Student: The target is an immunity protein 45 domain-containing protein from Bacteroidota, possibly just one domain of it. The site mixes aliphatic and aromatic side chains with acidic and basic ones. How can a nanobody cover the greasy parts without burying a charge that has no partner?

The target sequence is: MEQRSRLLDYKQDISRGCVFRCKAKYPYEEVVDFMVAESFDNGELRYVLYVISGYKAGSLLVRLPKDALSTNFGLNWKWVVENWNDWIYLDCGVEDVWVVEKSVPTLD

The starting nanobody is: QVQLVESGGALVQPGGSLRLSCAASGFTYPPAIERWYRQAPGKEREWVAGMTVALGTTSYEDSVKGRFTISRDDARNTVYLQMNSLKPEDTAVYYCNVIAGGSYWGQGTQVTVSS

Predicted complex (target, then binder):
């Protein structure tokens, strides 16, 4: 069964490889997906989101600040919820975002 | 060093047009979100327009829809706000905000719409 939760209900660190699934805005597809990926800045871990669906697939959406890091692994869920519209994506309210997990739960 | 410099603010008559520019320099990371805000005397700063850069999508506050257009020139790393059919209530200091690895603000440019 596909592992999918509303972002507001996820309530745990968001691992690399997880996907934020959002309503897209015209003229693009009905849905747009952003994948959580690692990036390194001068040897320090940062997280980025890549667009992985639609015409813009492969594009860097955003490079997230250090404040977004969990103290364990991945993104801090509370930071993502509180900063979604300001830092990540304007066109989908945080209440309409889903987290889609891949088949490797041990990475959470 | 990261800098955002707004320009293009002026005194203009009602019904007129202006184009504001926000020139960005010193950024290491690509922009993610670009916005215009404005603040009238004695009022709180309000959001006017925004762009999700990777997707090319734009959004506008209701009172400016159809009159204002946000755009960007990738080659010059500059954000624009085209303002048409200006009204006295558009009088404000206009600020740009850019998310690009951090959140950055310009110092503002004054727009005055008066006969």
């Amino acid at each position: 069964m596909e592992q999918r939760s509303r972002l507001l209900d996820y309530k745990q660190d968001i691992s690399r490889g997880c996907v934020f699934r959002c309503k897209a805005k015209y003229p693009y597809e009905e849905v747009v997906d952003f994948m959580v990926a690692e990036s390194f800045d001068n040897g320090e871990l940062r997280y980025v989101l890549y667009v992985i669906s639609g015409y813009k697939a492969g594009s860097l959406l955003v490079r997230l600040p250090k404040d977004a890091l969990s103290t364990n692994f991945g993104l801090n869920w509370k930071w993502v919820v509180e900063n979604w519209n300001d830092w990540i994506y304007l066109d989908c309210g945080v209440e309409d975002v889903w987290v889609v997990e891949k088949s490797v739960p041990t990475l959470d | 060093q990261v800098q955002l410099v707004e320009s293009g603010g002026a005194l203009v008559q009602p019904g007129g047009s202006l184009r504001l520019s926000c020139a960005a320099s010193g950024f290491t990371y690509p922009p993610a979100i670009e916005r215009w805000y404005r603040q009238a005397p004695g009022k709180e700063r309000e959001w006017v327009a925004g762009m999700t850069v990777a997707l090319g999508t734009t959004s506008y506050e209701d009172s400016v829809k159809g009159r204002f257009t946000i755009s960007r020139d990738d080659a010059r790393n500059t954000v624009y706000l085209q303002m048409n059919s200006l009204k006295p209530e558009d009088t404000a200091v206009y600020y740009c905000n850019v998310i690009a690895g951090g959140s950055y603000w310009g110092q503002g440019t004054q727009v005055t719409v008066s006969s």

Tutor: We can follow that through mutants, each made from the best design so far, the working design. All structures and binding effects here are computed, not measured. Numbering runs sequentially along each chain, with no antibody scheme, and swaps are always in the binder.

Student: What happens with S59→Q in CDR2 and G102→Y in CDR3?

Tutor: The modelled interaction is essentially unchanged, and we keep the start. Glutamine retains serine's hydrogen bond to target D91 and adds packing on target L90 and D91. Tyrosine only brushes target R46 and W87, so its ring seems to find little to cover.

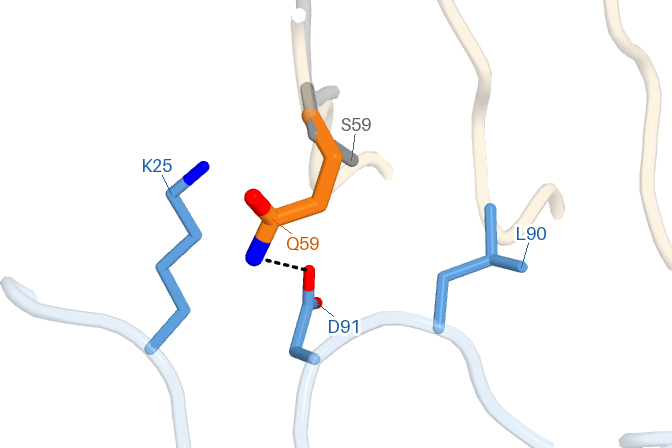
S59→Q near target K25, L90 and D91, with the old side chain gray, the new one orange and target residues blue. Each close-up shows one of several predicted models, with close polar atoms joined by dashes; the description keeps to bonds found in a majority of the models.

Student: And A54→L in CDR2 with G101→A in CDR3?

Tutor: That pair is predicted to destabilize the complex severely. A54 rests against target L61, while G101 skims target R46, R63, P65 and W87. Both swaps add bulk where room may be scarce, but the mutant has no reliable pose to show a clash.

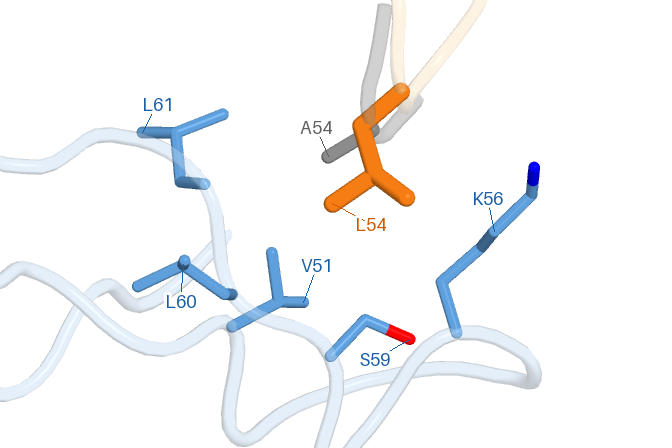
A54→L beside target V51, L60 and L61.

Student: What about R35→Y in CDR1 and G56→F in CDR2?

Tutor: The modelled interaction gets much weaker, and the binder's placement becomes uncertain. R35 hydrogen-bonds to the backbone of target N85 and D86, which tyrosine probably cannot reproduce. G56 only grazes target Y28, and the effect of a ring there is unresolved.

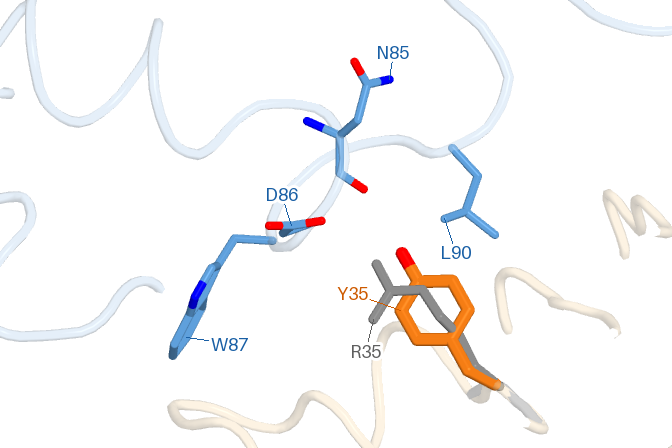
R35→Y overlaid on the earlier pose, near target N85, D86 and W87.

Student: Suppose we combine R35→F, L55→F and G101→R?

Tutor: A large destabilization is predicted, with no trustworthy pose. Phenylalanine cannot donate R35's side-chain hydrogen bonds. L55, in CDR2, nestles among target F34, V51, K56 and Y89, where a rigid ring may fit badly. R101 could also meet repulsion from target R46 and R63.

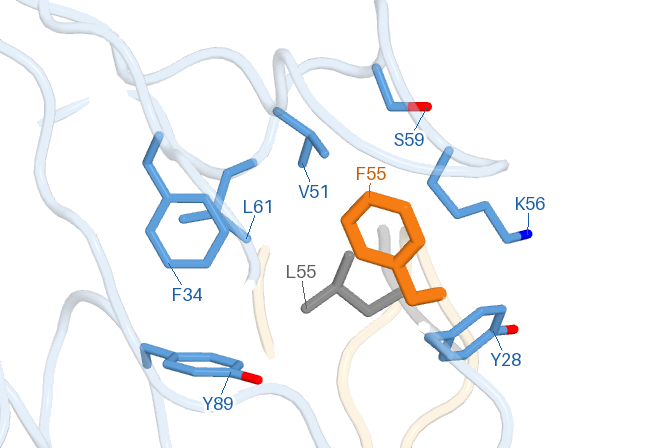
L55→F overlaid on the earlier pose, among target F34, V51, K56 and Y89.

Student: How do Y29→V, G50→R, L55→S and G102→R fare?

Tutor: They make the modelled interaction far weaker. In CDR1, Y29 hydrogen-bonds to target D41 and lies against target R63; valine cannot make that bond. Serine would leave L55's greasy niche underfilled, and the arginines replace glycines at the fringes of target L90 and W87. Without a dependable pose, these remain possibilities.

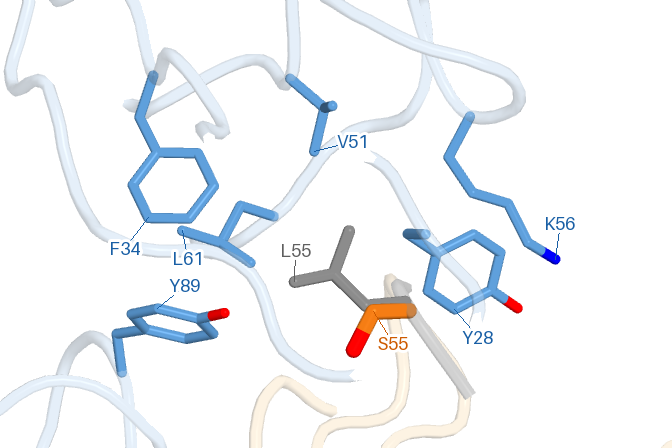
L55→S overlaid on the earlier pose, facing target F34, V51 and Y89.

Student: Take A32→M, A54→Q, L55→F and G102→S.

Tutor: These are predicted to destabilize the complex greatly, leaving its geometry unresolved. A32, in CDR1, sits against target V62, and A54 against neighboring L61. Enlarging both alanines along with L55 may crowd that strand.

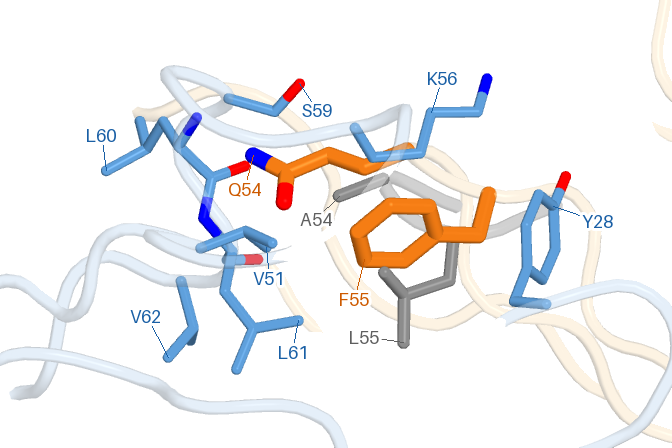
L55→F and A54→Q overlaid on the earlier pose, near target V51, L61 and V62.

Student: What do I33→L, R35→E and T57→R do?

Tutor: The modelled interaction weakens sharply, and no convincing pose emerges. I33, in CDR1, covers target W87 and I88. Glutamate would put negative charge where R35 meets target D86. T57, in CDR2, bonds to target D91 but also touches target K25, a potentially repulsive neighbor for arginine.

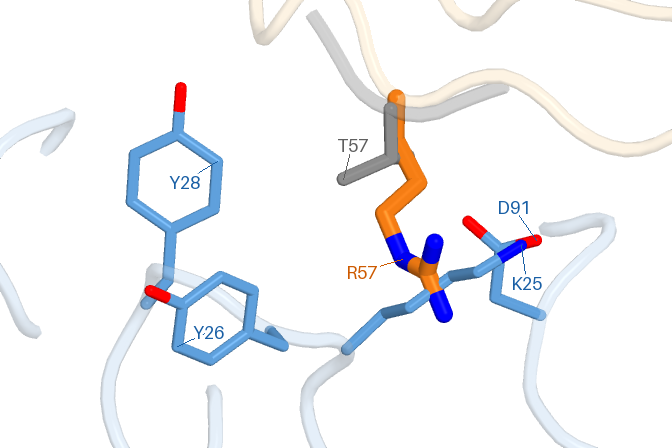
T57→R overlaid on the earlier pose, near target K25, Y28 and D91.

Student: And P30→D, A32→D and G56→D together?

Tutor: This mutant is predicted to stabilize the complex and becomes the working design. D32 lies against target L61 and V62, hydrogen-bonds to the backbone of target R63 and forms a salt bridge with its side chain. D30 gives up proline's contact with target L60 and merely approaches R63, while D56 brushes target K56. Acids near basic residues plausibly help, though the swaps are not separated.

Elsewhere, binder W47 in the framework gains contact with target L90, and G101 makes a backbone hydrogen bond to target R46. Some packing is lost, including binder I33 on target W87 and binder T52 on target Y89, and binder K65 comes close to the like-charged target K25.

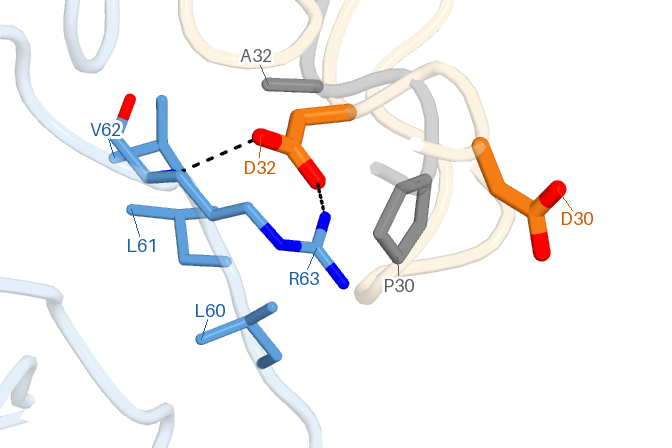
A32→D and P30→D beside target L60, L61, V62 and R63.

Student: From there, what about I33→M, L55→K and S59→Q?

Tutor: The modelled interaction becomes much weaker, with no settled pose. L55 is now surrounded by target Y28, F34, V51, L61 and Y89, a costly place to bury lysine's charge. That seems a likelier cause than Q59, which appeared in a neutral mutant, though methionine could also disturb I33's contact with target I88.

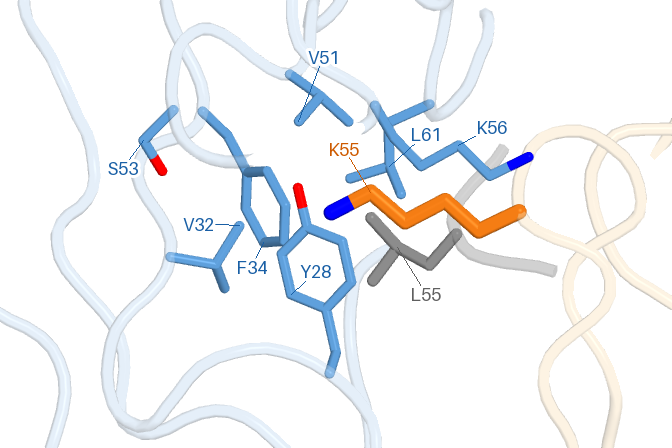
L55→K overlaid on the earlier pose, among target Y28, F34, V51 and L61.

Student: What follows from D32→A with I33→F?

Tutor: The modelled interaction gets stronger, and both swaps carry forward. I33 touched target I88, whereas F33 spreads across target L61, V62 and I88. A32 keeps contact with V62 but surrenders the bonds to target R63, so that salt bridge is dispensable here. Broader hydrophobic coverage probably compensates. Binder T52 also regains target Y89, and binder K65 no longer sits close to target K25.

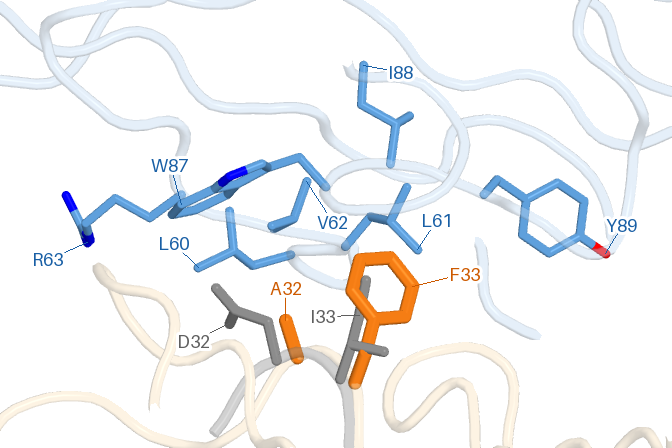
I33→F and D32→A near target L61, V62, R63 and I88.

Student: How about A54→K, L55→I and I99→V?

Tutor: Together they are predicted to destabilize the complex heavily, and the pose is uncertain. Lysine brings bulk and charge beside target L61. Isoleucine shifts the branching that L55 presents to target F34, V51 and Y89, and valine shortens the CDR3 residue lying on target W87. Any of these could spoil the fit.

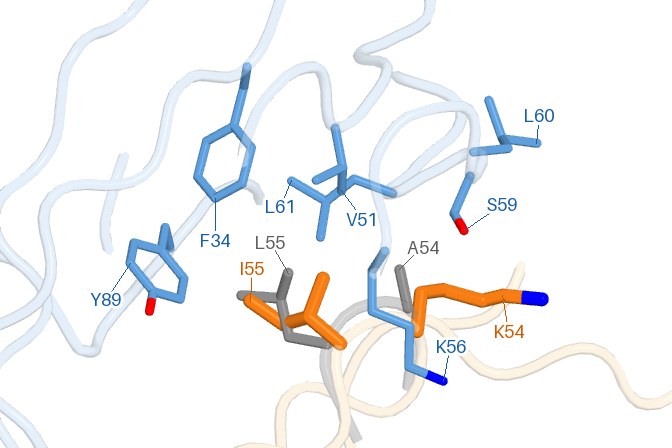
L55→I and A54→K near target F34, V51, L61 and Y89.

Student: Consider D56→R, S59→T, G102→D and S103→R.

Tutor: The modelled interaction gets weaker, so the working design stands. R103, in CDR3, keeps serine's contact with target W87 and adds a salt bridge to target D86. T59 still bonds to target D91, and D102 stays peripheral. But R56 puts positive charge near target K56, and that repulsion may outweigh the gains.

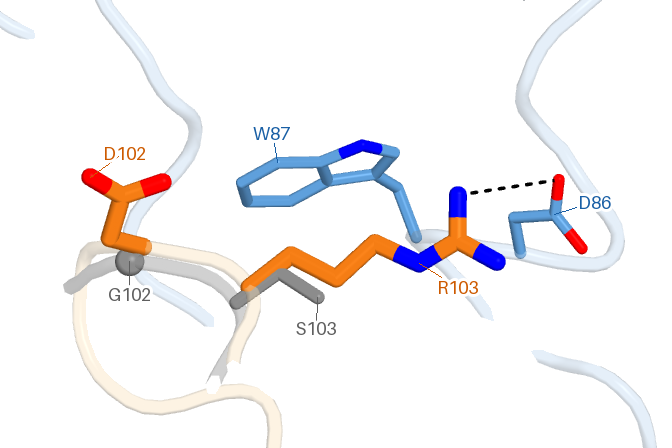
S103→R and G102→D beside target D86 and W87.

Student: What about Y29→D, E34→M, T52→N and S103→Q?

Tutor: This combination is predicted to stabilize the complex, making it the working design. D29 trades tyrosine's hydrogen bond to target D41 and packing on target R63 for a salt bridge with R63. Position 34 has no steady target contact before or after, while N52 and Q103 touch target Y89 and W87, respectively, more lightly than their predecessors. The charge pair is the most visible explanation, but it is not isolated.

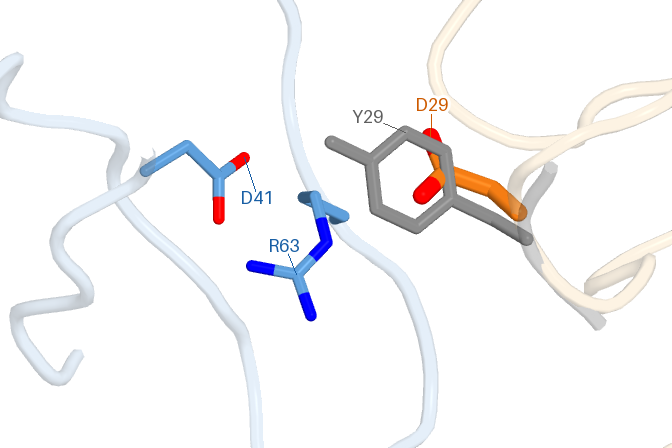
Y29→D near target D41 and R63.

Student: And F33→Q with I99→P?

Tutor: A large loss of stability is predicted. F33 by now covers target L61, V62, W87 and I88; glutamine offers just a hydrogen bond to the backbone of I88. P99 still touches W87, but binder G101 loses its backbone bond to target R46. Lost hydrophobic coverage and a proline-constrained CDR3 could both contribute.

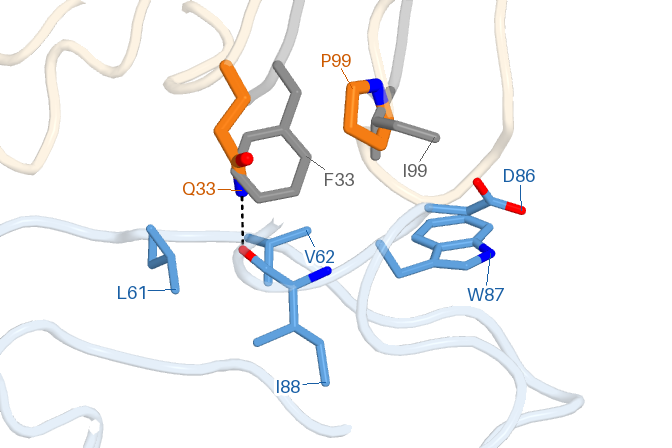
F33→Q and I99→P near target L61, V62, W87 and I88.

Student: What comes of F33→Y, T57→K, I99→F and G102→I?

Tutor: The modelled interaction is far weaker, with no credible pose. Tyrosine adds a hydroxyl to the ring in F33's greasy patch, while F99 and I102 add bulk around target W87. T57 now only skims target D91, and whether lysine could pair with it is unknown.

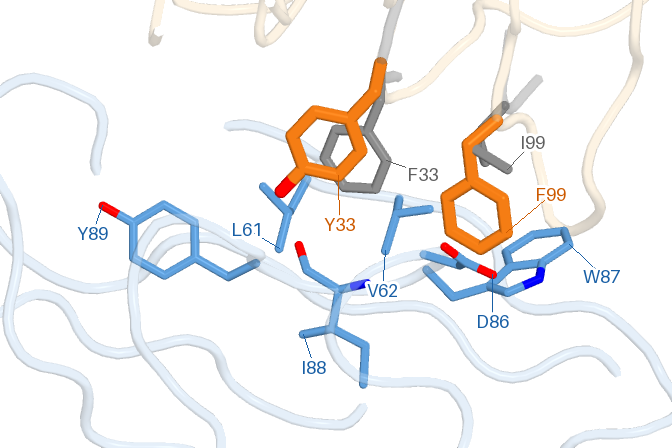
F33→Y and I99→F overlaid on the earlier pose, near target L61, V62, W87 and I88.

Student: Take A54→L, D56→N, S59→W and G102→L.

Tutor: These swaps are predicted to destabilize the complex substantially, and the binder cannot be placed reliably. Leucine again enlarges A54 against target L61, asparagine removes the negative charge near target K56, and tryptophan replaces the small hydroxyl that bonds to target D91. Crowding in CDR2 is plausible.

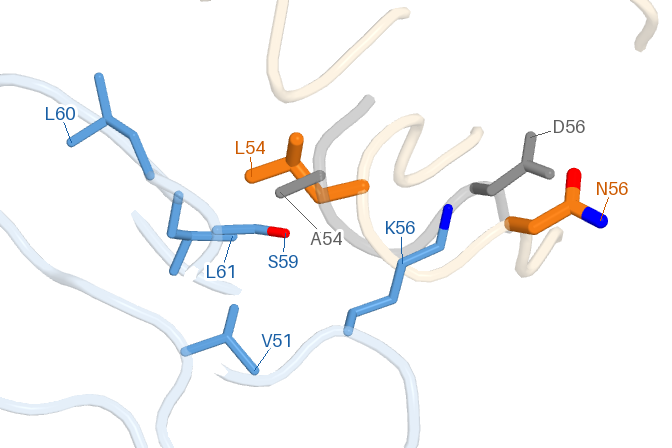
A54→L and D56→N near target K56, L60 and L61.

Student: How do A32→W, F33→Y, A54→I and T57→K compare?

Tutor: The modelled interaction weakens drastically, again without a clear pose. Positions 32, 33 and 54 all press on the target's L61–V62 stretch, and each grows. That suggests overpacking, although K57 could contribute too.

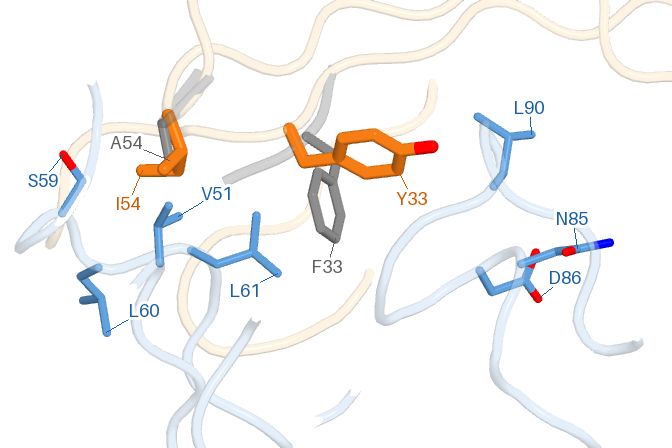
F33→Y and A54→I overlaid on the earlier pose, near target V51, L60, L61 and D86.

Student: What about D29→Y, N52→I, G102→R and Q103→N?

Tutor: They are predicted to destabilize the complex by a wide margin. Y29 recovers its contacts with target D41 and R63 but forfeits the salt bridge. I52 leans on target Y89, while R102 and N103 only graze target W87. The lost charge pair may matter, though the contacts hardly explain so large a drop.

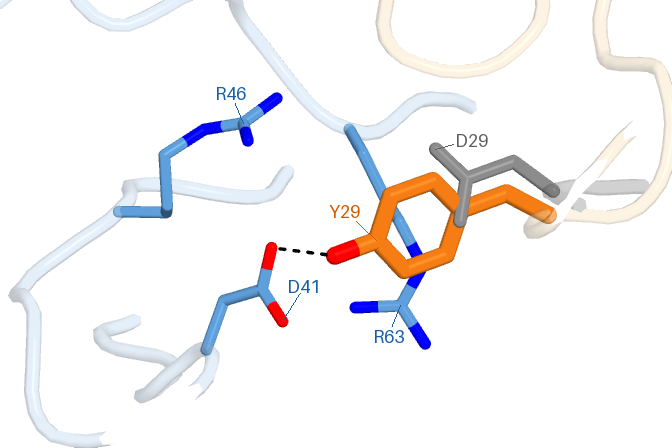
D29→Y near target D41, R46 and R63.

Student: And D29→Y, F33→I and M34→E?

Tutor: These returns to starting residues leave the modelled interaction much weaker, and the binder shifts. Y29 hydrogen-bonds to target R63 in place of the salt bridge, I33 only brushes target I88 and Y89, and E34 has no steady contact. This fits a role for both the acid and the ring without separating them.

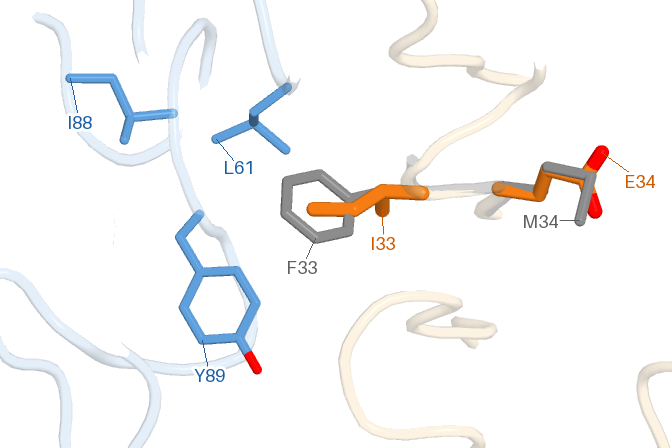
F33→I and M34→E near target L61, I88 and Y89, with the old binder overlaid on the new pose.

Student: Which design comes out best overall?

Tutor: The working design, carrying Y29→D, P30→D, I33→F, E34→M, T52→N, G56→D and S103→Q. Its modelled interaction is far stronger than the start's, and its interface is predicted with confidence.

Its sequence is: QVQLVESGGALVQPGGSLRLSCAASGFTDDPAFMRWYRQAPGKEREWVAGMNVALDTTSYEDSVKGRFTISRDDARNTVYLQMNSLKPEDTAVYYCNVIAGGQYWGQGTQVTVSS

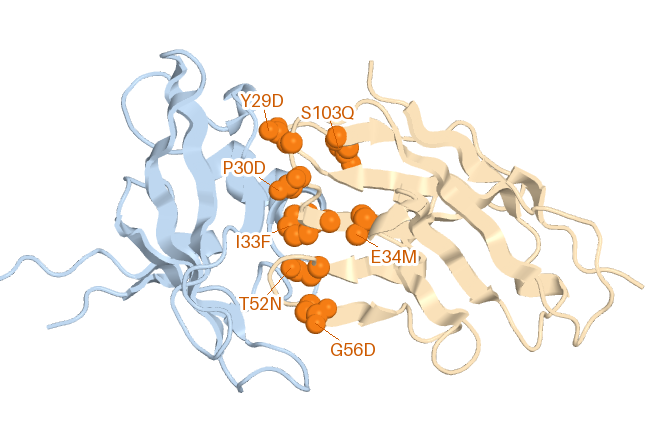
The whole final complex, with the target pale blue, the binder pale orange and side chains that differ from the start as orange spheres.

Student: So what does this target want from a binder?

Tutor: The predictions favor close-fitting hydrophobic contacts with matched polar partners around them. Binder F33 covers target L61, V62, W87 and I88, and binder L55 fits among target Y28, F34, V51 and Y89. Small alanines at 32 and 54 meet target V62 and L61, although aspartate is also accommodated at 32. Binder I99 and W47 add hydrophobic contact with target W87 and L90, respectively.

On the polar side, they favor an acid at binder 29 for target R63, arginine at 35 for the backbone of target N85 and D86, and a hydrogen-bonding side chain at 59 for target D91. Binder G101 reaches target R46 through its backbone.

Since the swaps always come in groups, the cautions are inferences: avoid enlarging binder A54, replacing L55 or R35, putting polar groups at 33, or placing positive charge near target K56.